# Side-chain chemistry of a minibinder at an exposed strand edge

An exposed β-strand edge poses a particular chemical problem. Its backbone offers hydrogen bonds, but water already satisfies them, so a binder must also complement the surrounding side chains. On cytokinin riboside 5'-monophosphate phosphoribohydrolase from Aerococcaceae, the target here, such a strand mixes aliphatic and acidic residues and is flanked by a long loop and a charged helix. All structures and binding outcomes described here are computational predictions rather than measurements.

Target sequence: MNILVYCGANPGKDPLYAQAARDLGQWLARSGHRLVYGGGRTGLMGILADEVLDQGAEVYGVMPAFLKDKEIAHSGLSHLEIVETMAERKARMLALSDACLALPGGPGTLEEISEAISLARLGQSDRPCAFLNVADYYRPMQELFANMCQAGFLAQEDYERIFFIDDLADLDQILSNYQVRQVRSYDRLTDQ

Starting 64-residue minibinder: GSSRMEEILEEALEYFEDNGYEIEEVEDKEDNSIYYDIYEDGKEVYAIIVSKNGSSTIITITAR

Co-folded model of the target and the binder:
Amino acid sequence: MNILVYCGANPGKDPLYAQAARDLGQWLARSGHRLVYGGGRTGLMGILADEVLDQGAEVYGVMPAFLKDKEIAHSGLSHLEIVETMAERKARMLALSDACLALPGGPGTLEEISEAISLARLGQSDRPCAFLNVADYYRPMQELFANMCQAGFLAQEDYERIFFIDDLADLDQILSNYQVRQVRSYDRLTDQ
Amino acid sequence: GSSRMEEILEEALEYFEDNGYEIEEVEDKEDNSIYYDIYEDGKEVYAIIVSKNGSSTIITITAR
Repeated sequence: MNILVYCGANPGKDPLYAQAARDLGQWLARSGHRLVYGGGRTGLMGILADEVLDQGAEVYGVMPAFLKDKEIAHSGLSHLEIVETMAERKARMLALSDACLALPGGPGTLEEISEAISLARLGQSDRPCAFLNVADYYRPMQELFANMCQAGFLAQEDYERIFFIDDLADLDQILSNYQVRQVRSYDRLTDQ
Repeated sequence: GSSRMEEILEEALEYFEDNGYEIEEVEDKEDNSIYYDIYEDGKEVYAIIVSKNGSSTIITITAR
């Protein structure tokens, strides 16, 4: 499967963040998955992409023209798309992918995974969305989503389709068992 | 595309030429894409594909 990973452009302060990126890279390769990511070479993005390539697995990148990296052929990327805008970059990353996962990162990471979640809620994506809760980094986010549900801004059924995982084995189960949110019944609507 | 996308295409082609790859340009008239098939020792190893997404340009570099 093609796994889209959002993560920080810096490694963060806790060495567990970088180790999680390396562990994820090894897991993707061992599981026969492909990485889809934003094409960056710094921080957790760079650590993850380098590990996947070092394991001999495929890496798909999408970059805007103003951030283009001249070393594309040296990096061994299996597929690189250069697009004109950040909005096109986000759309192409989703179009190439079967699932979305967030590693630790800053506001850009949050914006990206939140957009993927929102598209799934609206029935405009069939991609499972998960957070890898490295060293409890995403516990406050999990609590915020629970609060959204309790306050009535997020339906319980939609909340249950947003995954917070501590172990990549849980991601295997999510990928195997995930059912696309049923948007009623385009079949019945089209039969009318 | 934009002049920046044209510059990026030129840089990618120069990179492969400077590293001893052979490049064959092929136009796909049906979808208005331009393919640059990239060969090492007679084997296709990469392609550069220039295509449109609406009014925007996408440059794709892919391994074969």

In the starting model, the binder's fourth strand pairs with target residues Ser78 to Glu84, while its first helix lies against the target loop around Ala65 to Ala73. Each variant is made from, and compared with, the best design so far, called the reference. Mutations are always in the binder.

## The paired strand and its flanking helix

The first variant combines Tyr15→Leu and Ile59→Glu. Tyr15 rests on target Ala73, and Ile59 forms a backbone hydrogen bond with target Ile82. Predicted affinity falls sharply, and no reliable bound arrangement emerges. A carboxylate beside the nonpolar Ile82 is probably costly to desolvate, although losing the aromatic ring may also matter.

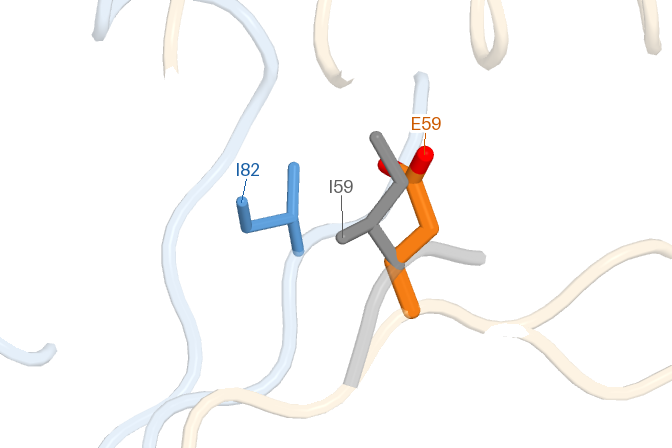
Ile59→Glu beside target Ile82, with the old side chain in gray, the new in orange and the target in blue. Dashes in these pictures mark polar contacts in a single prediction; the discussion ignores those that don't recur across predictions.

Glu11→Asp, Tyr46→Arg, Asn53→Glu and Ile61→Pro come next. Glu11 forms a salt bridge with target Lys68, Ile61 contacts target Ile72 and pairs with the Leu80 backbone, and the other two have no steady partner. The set is predicted to be severely damaging, and the binder cannot be placed with confidence. Proline lacks the amide hydrogen used in strand pairing, making it a plausible cause among the four.

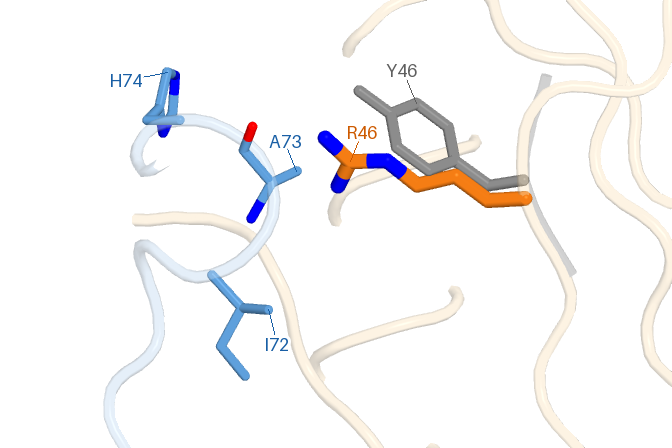
Tyr46→Arg, overlaid on the earlier pose, near target Ile72, Ala73 and His74.

Ser2→Asn and Ser56→Asp replace one serine that grazes target Glu84 and another that hydrogen-bonds to target Glu88. Predicted affinity decreases. Asn2 makes no stable contact, and Asp56 lies close to both glutamates. Repulsion between the carboxylates likely outweighs a new contact between binder Ile58 and target Arg92.

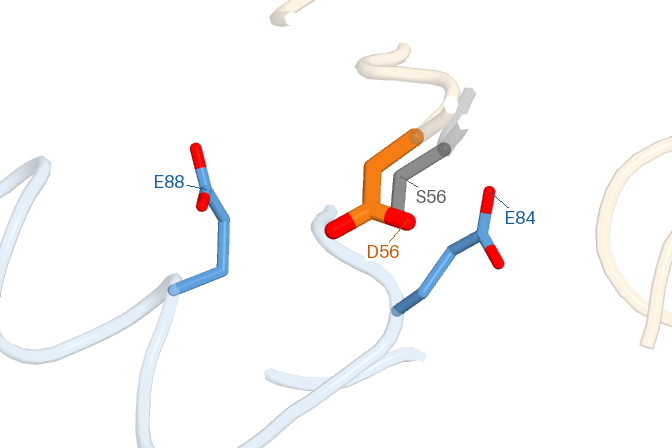
Ser56→Asp with target Glu84 and Glu88.

Another variant carries Met5→Tyr, Ile58→Ala, Ile61→Asn and Ala63→Trp. Met5 lies against target Ile82 and Glu84, Ile58 covers target Glu81 and Val83, and Ile61 and Ala63 pair with target Leu80 and Ser78, respectively. Predicted affinity falls steeply, leaving no credible complex. Removing two isoleucines may strip the strand of nonpolar support, though the added aromatic bulk could also interfere.

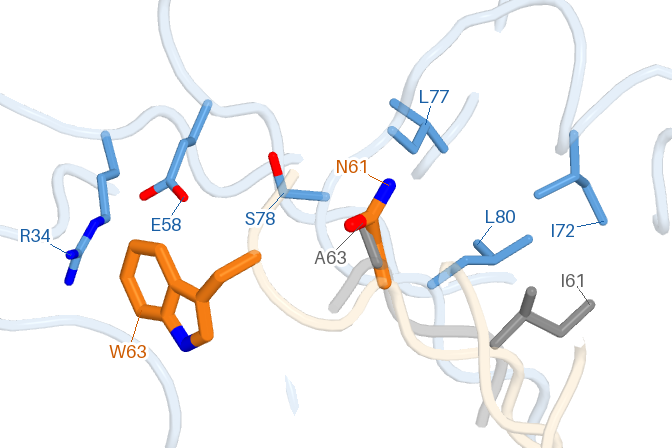
Ile61→Asn and Ala63→Trp, overlaid on the earlier pose, near target Ile72, Leu77, Ser78 and Leu80.

Ala12→Ile and Phe16→Tyr alter two helix positions without steady target contacts. Predicted affinity rises, and this variant becomes the reference. Ile12 lightly touches target Ile72 and Ile82, Tyr16 has no stable partner, and the side chain of binder Ile61 shifts from target Ile72 to Leu80. The larger residue at position 12 may fill space beside the hydrophobic patch, but the two mutations are not tested separately.

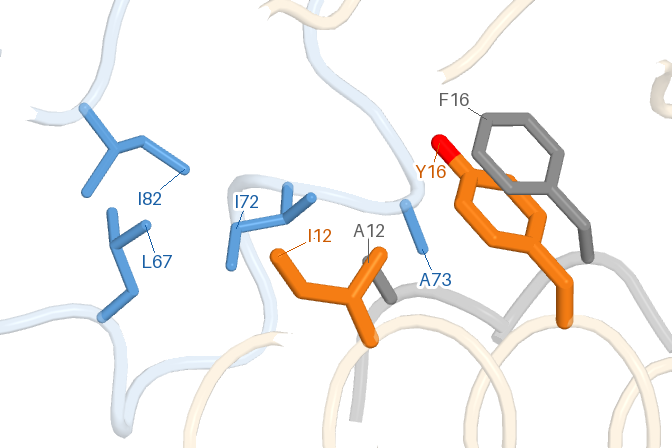
Ala12→Ile and Phe16→Tyr with target Leu67, Ile72, Ala73 and Ile82.

Gly1→Asn, Arg4→Pro, Ile58→Gly and Ile59→Leu are introduced together. In the reference, Gly1 grazes target Glu84, Arg4 sits near the like-charged target Lys68, and the isoleucines cover target Glu81, Ile82 and Val83. The combination is predicted to be deleterious. Pro4 meets target Ala65 and Leu59 preserves the contacts with Ile82, but Gly58 no longer covers Glu81 or Val83, and several helix contacts rearrange. Lost packing and greater strand flexibility at position 58 offer a reasonable explanation.

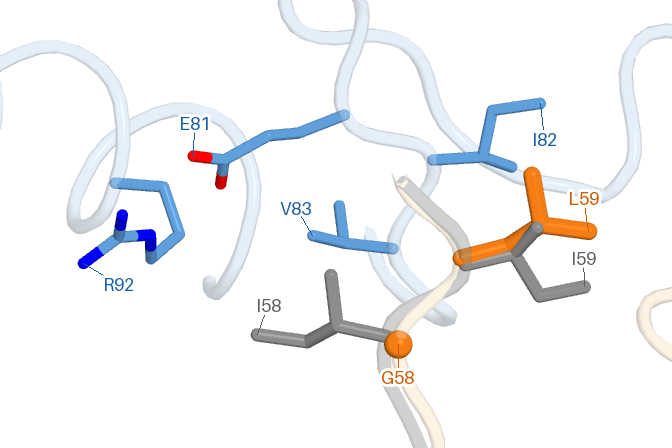
Ile59→Leu and Ile58→Gly with target Glu81, Ile82, Val83 and Arg92.

## The strand ends and the target loop

Thr57→Val and Thr62→Asp lie toward opposite ends of the paired strand. Thr57 bonds through its backbone to target Glu84, and Thr62 hydrogen-bonds to the backbone of target Ser78. The pair is predicted to be beneficial and is carried forward. Val57 keeps the backbone bond, while Asp62 now bonds to target His79, whose imidazole is a suitable partner for a carboxylate. On the helix, binder Tyr15 gains contact with target His74, and Tyr16 rests on target Ala73 and bonds to its backbone. Either region could contribute to the gain.

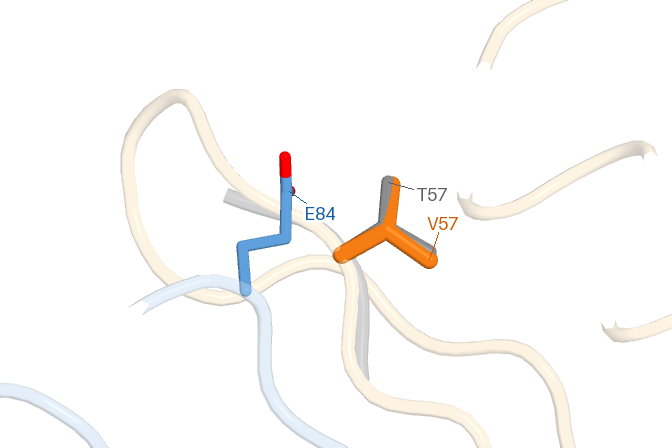
Thr57→Val beside target Glu84.

Glu11→Gln changes a residue that now has no steady contact, and Val57→Thr reverts the position bonded to target Glu84. The result is predicted to be neutral, so the reference stands. The backbone bond persists, and binder Arg4 gains contacts with target Ala65 and Leu67. Position 57 seems to accept either β-branched residue, which indirectly points to Asp62 as the source of the preceding gain.

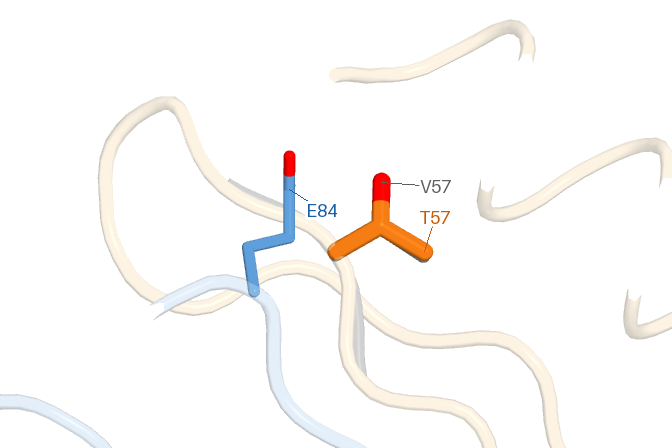
Val57→Thr beside target Glu84.

In the variant with Glu17→Arg and Ala63→Lys, the glutamate has no target partner, while the alanine touches target Ser78 and pairs with its backbone. Predicted affinity is essentially unchanged, and neither mutation is retained. Arg17 stays out of contact and Lys63 keeps both interactions, although binder Ile61 loses a contact that it makes with target Ile72 in the reference. Pairing at the strand's end probably depends little on the side chain.

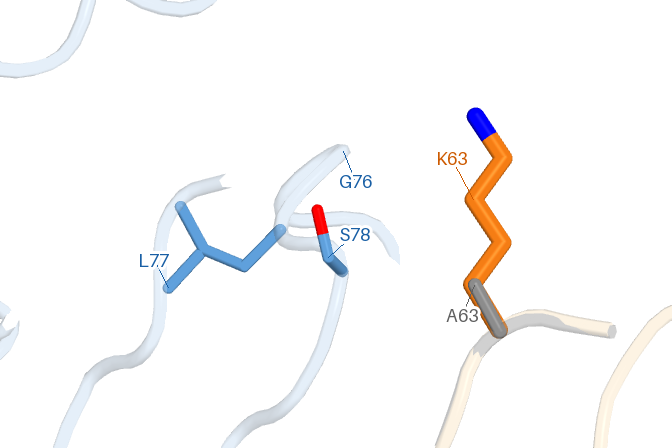
Ala63→Lys with target Gly76, Leu77 and Ser78.

Tyr16→Trp and Asp62→Gln replace the residues hydrogen-bonded to target Ala73 and His79, respectively. Here predicted affinity falls. Gln62 still bonds to His79, but Trp16 has no stable contact, and binder Ile8 and Tyr15 lose their packing against target Ile82 and His74. Removing the phenolic hydroxyl may unsettle the helix, and a neutral amide may be a poorer partner for histidine than a carboxylate.

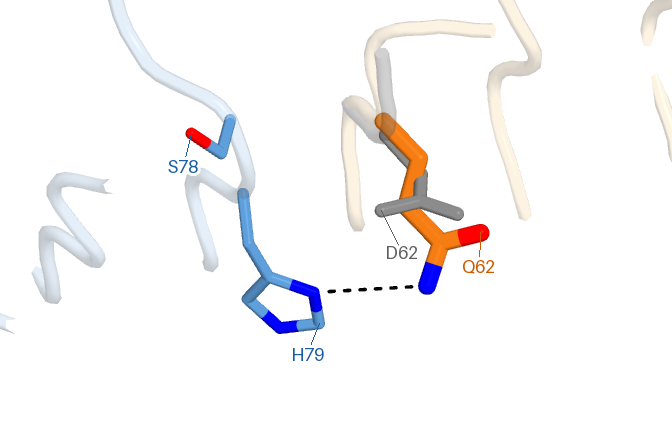
Asp62→Gln with target Ser78 and His79.

Tyr21→Glu affects a loop residue without steady target contact, and Tyr46→Trp a third-strand residue that just reaches target His74. Together they are predicted to be damaging. Trp46 brushes target Leu77, while binder Tyr16 loses its hold on target Ala73 and Ile59 its packing against target Ile82. These losses occur away from the mutated sites, suggesting that one or both tyrosines help the binder position its interface.

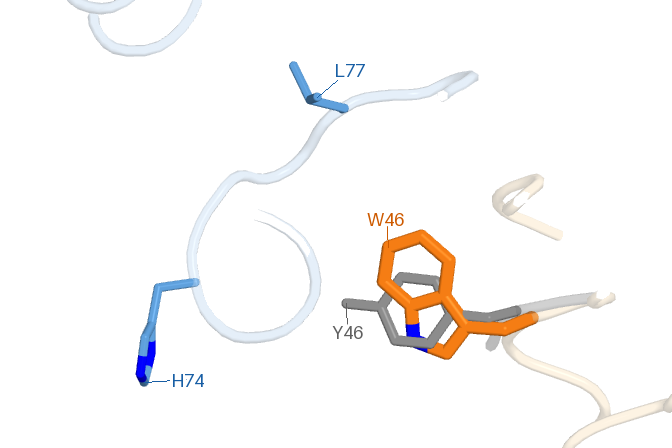
Tyr46→Trp with target His74 and Leu77.

## The strand centre and the target helix

Arg4→Tyr, Ile58→Asp, Thr60→Asn and Ile61→Asn make up the next variant. Arg4 bonds to the backbone of target Ala65, and Thr60 skims the target strand. Ile58 covers target Glu81, Val83 and Arg92, while Ile61 contacts target Ile72 and Leu80. Predicted affinity decreases drastically, and no dependable binding mode remains. Polar replacements for the isoleucines would sacrifice hydrophobic burial and put an acid beside Glu81, though the individual effects cannot be resolved.

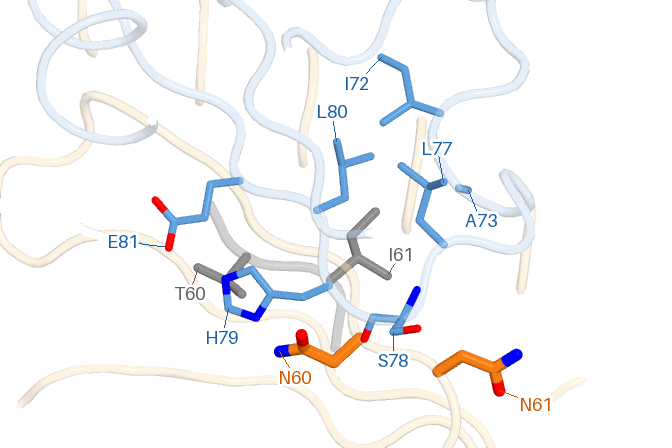
Ile61→Asn and Thr60→Asn, overlaid on the earlier pose, near target Ile72, His79, Leu80 and Glu81.

Ser56→Gln and Ile58→Leu change the serine that touches target Glu84 and bonds to Glu88, and the isoleucine spanning target Glu81, Val83 and Arg92. The pair is predicted to be deleterious. Gln56 touches Glu88 without a hydrogen bond, Leu58 retains only Glu81, and binder Ile61 leaves target Ile72. Shape appears to matter: glutamine may be too long for the bond, and leucine branches farther from the backbone than isoleucine.

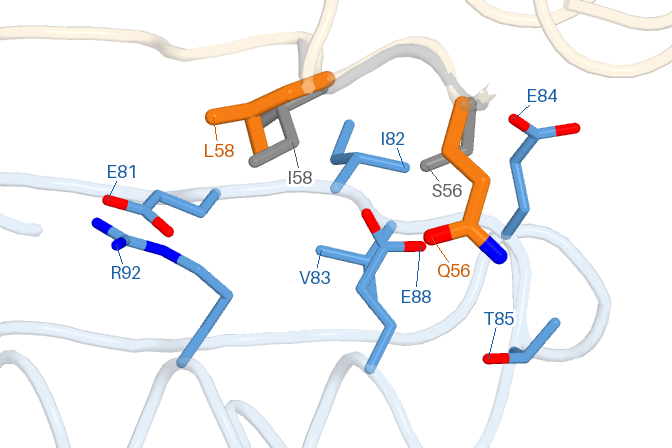
Ile58→Leu and Ser56→Gln with target Glu81, Val83, Glu84, Glu88 and Arg92.

Glu11→Gln and Val57→Thr return alongside Ile48→Val and Ser56→Thr. Glu11 and Ile48 lack steady contacts, Val57 bonds to target Glu84, and Ser56 engages target Glu84 and Glu88. Predicted affinity increases, and all four mutations enter the reference. Thr56 keeps serine's interactions and adds packing against Glu88. Binder Asn53 also bonds to Glu88, and Arg4 settles against target Ala65. Because the mutations at 11 and 57 are neutral together in the earlier variant, the gain probably comes from Thr56, which adds a methyl group while keeping the hydroxyl, or indirectly from Val48.

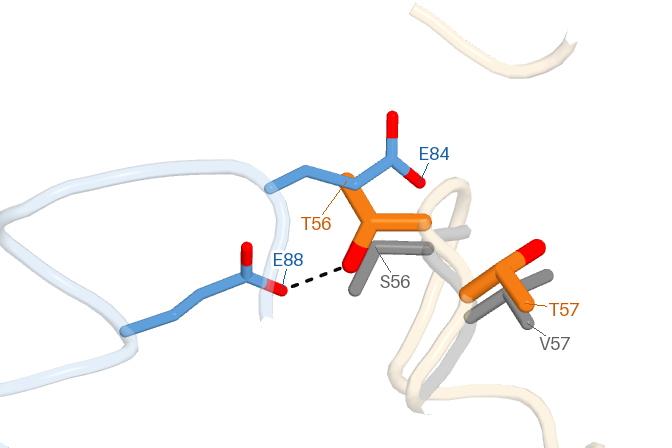
Ser56→Thr and Val57→Thr with target Glu84 and Glu88.

## The nonpolar surface between loop and strand

Ile8→Val shortens a side chain lying on target Ala65 and Ile82, and Ala63→Lys again alters the partner of target Ser78. Both are predicted to be tolerated together, without a gain, and the reference is kept. Val8 reaches only Ile82, while Lys63 maintains the pairing. The hydrogen bonds from binder Arg4 and Asn53 lapse, as does the contact of Ile61 with target Ile72, so these interactions may be dispensable.

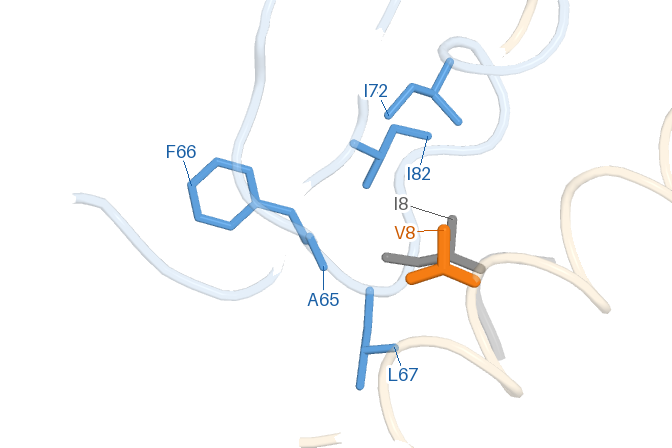
Ile8→Val with target Ala65, Leu67, Ile72 and Ile82.

Arg4→Asp, Ile8→Phe, Ile58→His and Ile61→Ser span both helix and strand. Arg4 and Ile8 contact target Ala65, Ile58 covers target Val83 and its neighbours, and Ile61 meets target Ile72. The set is predicted to be strongly deleterious, with no trustworthy docked structure. Three aliphatic contacts change at once, and crowding by phenylalanine or the added polarity of the strand could be responsible.

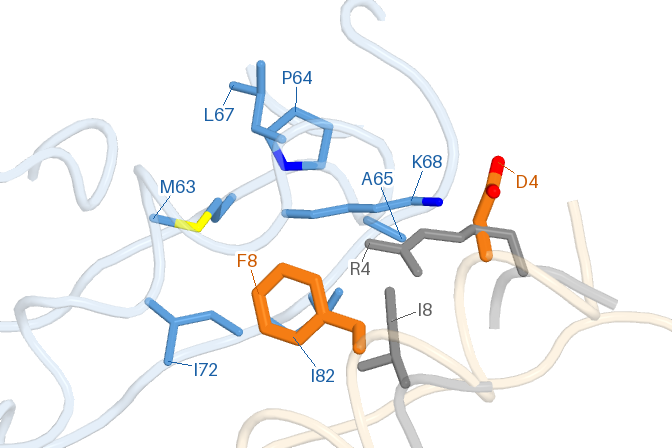
Ile8→Phe and Arg4→Asp with target Ala65, Leu67, Lys68, Ile72 and Ile82.

Thr57→Pro and Ile61→Leu replace residues whose backbones bond to target Glu84 and Leu80, respectively, with Ile61 also touching target Ile72. Predicted affinity falls. Leu61 preserves both of its contacts, whereas Pro57 touches Glu84 without the hydrogen bond, and binder Asn53 loses its bond to target Glu88. Proline's missing amide hydrogen is the likelier cause, although a cost from leucine cannot be excluded.

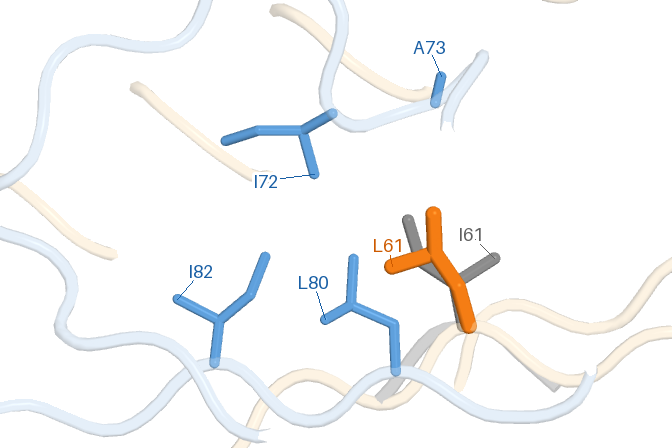
Ile61→Leu with target Ile72, Ala73, Leu80 and Ile82.

## The interface as a whole

The best design carries Glu11→Gln, Ala12→Ile, Phe16→Tyr, Ile48→Val, Ser56→Thr and Thr62→Asp, with position 57 restored to threonine. Its predicted affinity is far higher than that of the starting design, and its interface is modelled with confidence.

Final sequence: GSSRMEEILEQILEYYEDNGYEIEEVEDKEDNSIYYDIYEDGKEVYAVIVSKNGSTTIITIDAR

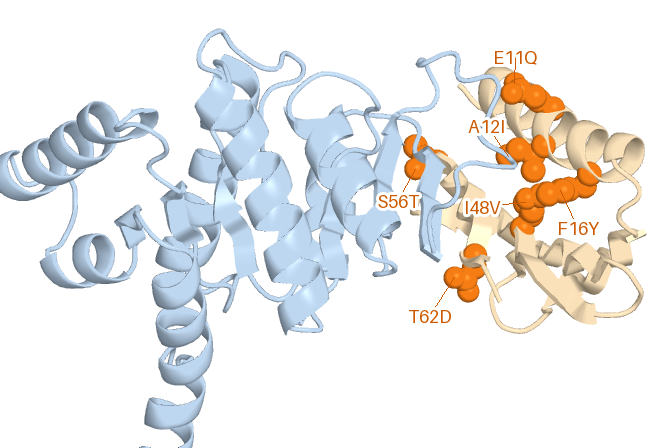
The final complex, with the target in pale blue, the binder in pale orange and side chains that differ from the start as orange spheres.

The predictions favor a binder strand that pairs with the target through the backbone at positions 57, 59, 61 and 63, supported by isoleucines at 58, 59 and 61 against target Val83, Ile82 and Ile72. Position 57 accepts threonine or valine, and position 63 alanine or lysine. A small hydroxyl-bearing residue at 56, threonine in the best design, suits target Glu88, and aspartate appears suitable at 62 near target His79. On the binder helix, the favored arrangement has nonpolar side chains at 5, 8 and 12, with tyrosines at 15 and 16 against the target loop at Ala73 and His74.

Since the mutations come in groups, what to avoid is inferred from the pattern across variants. The predictions disfavor proline in the paired strand, polar or very small replacements for its isoleucines, and an acid or long amide at 56. They also argue for keeping the tyrosines at 21 and 46, which may support the interface from within the binder.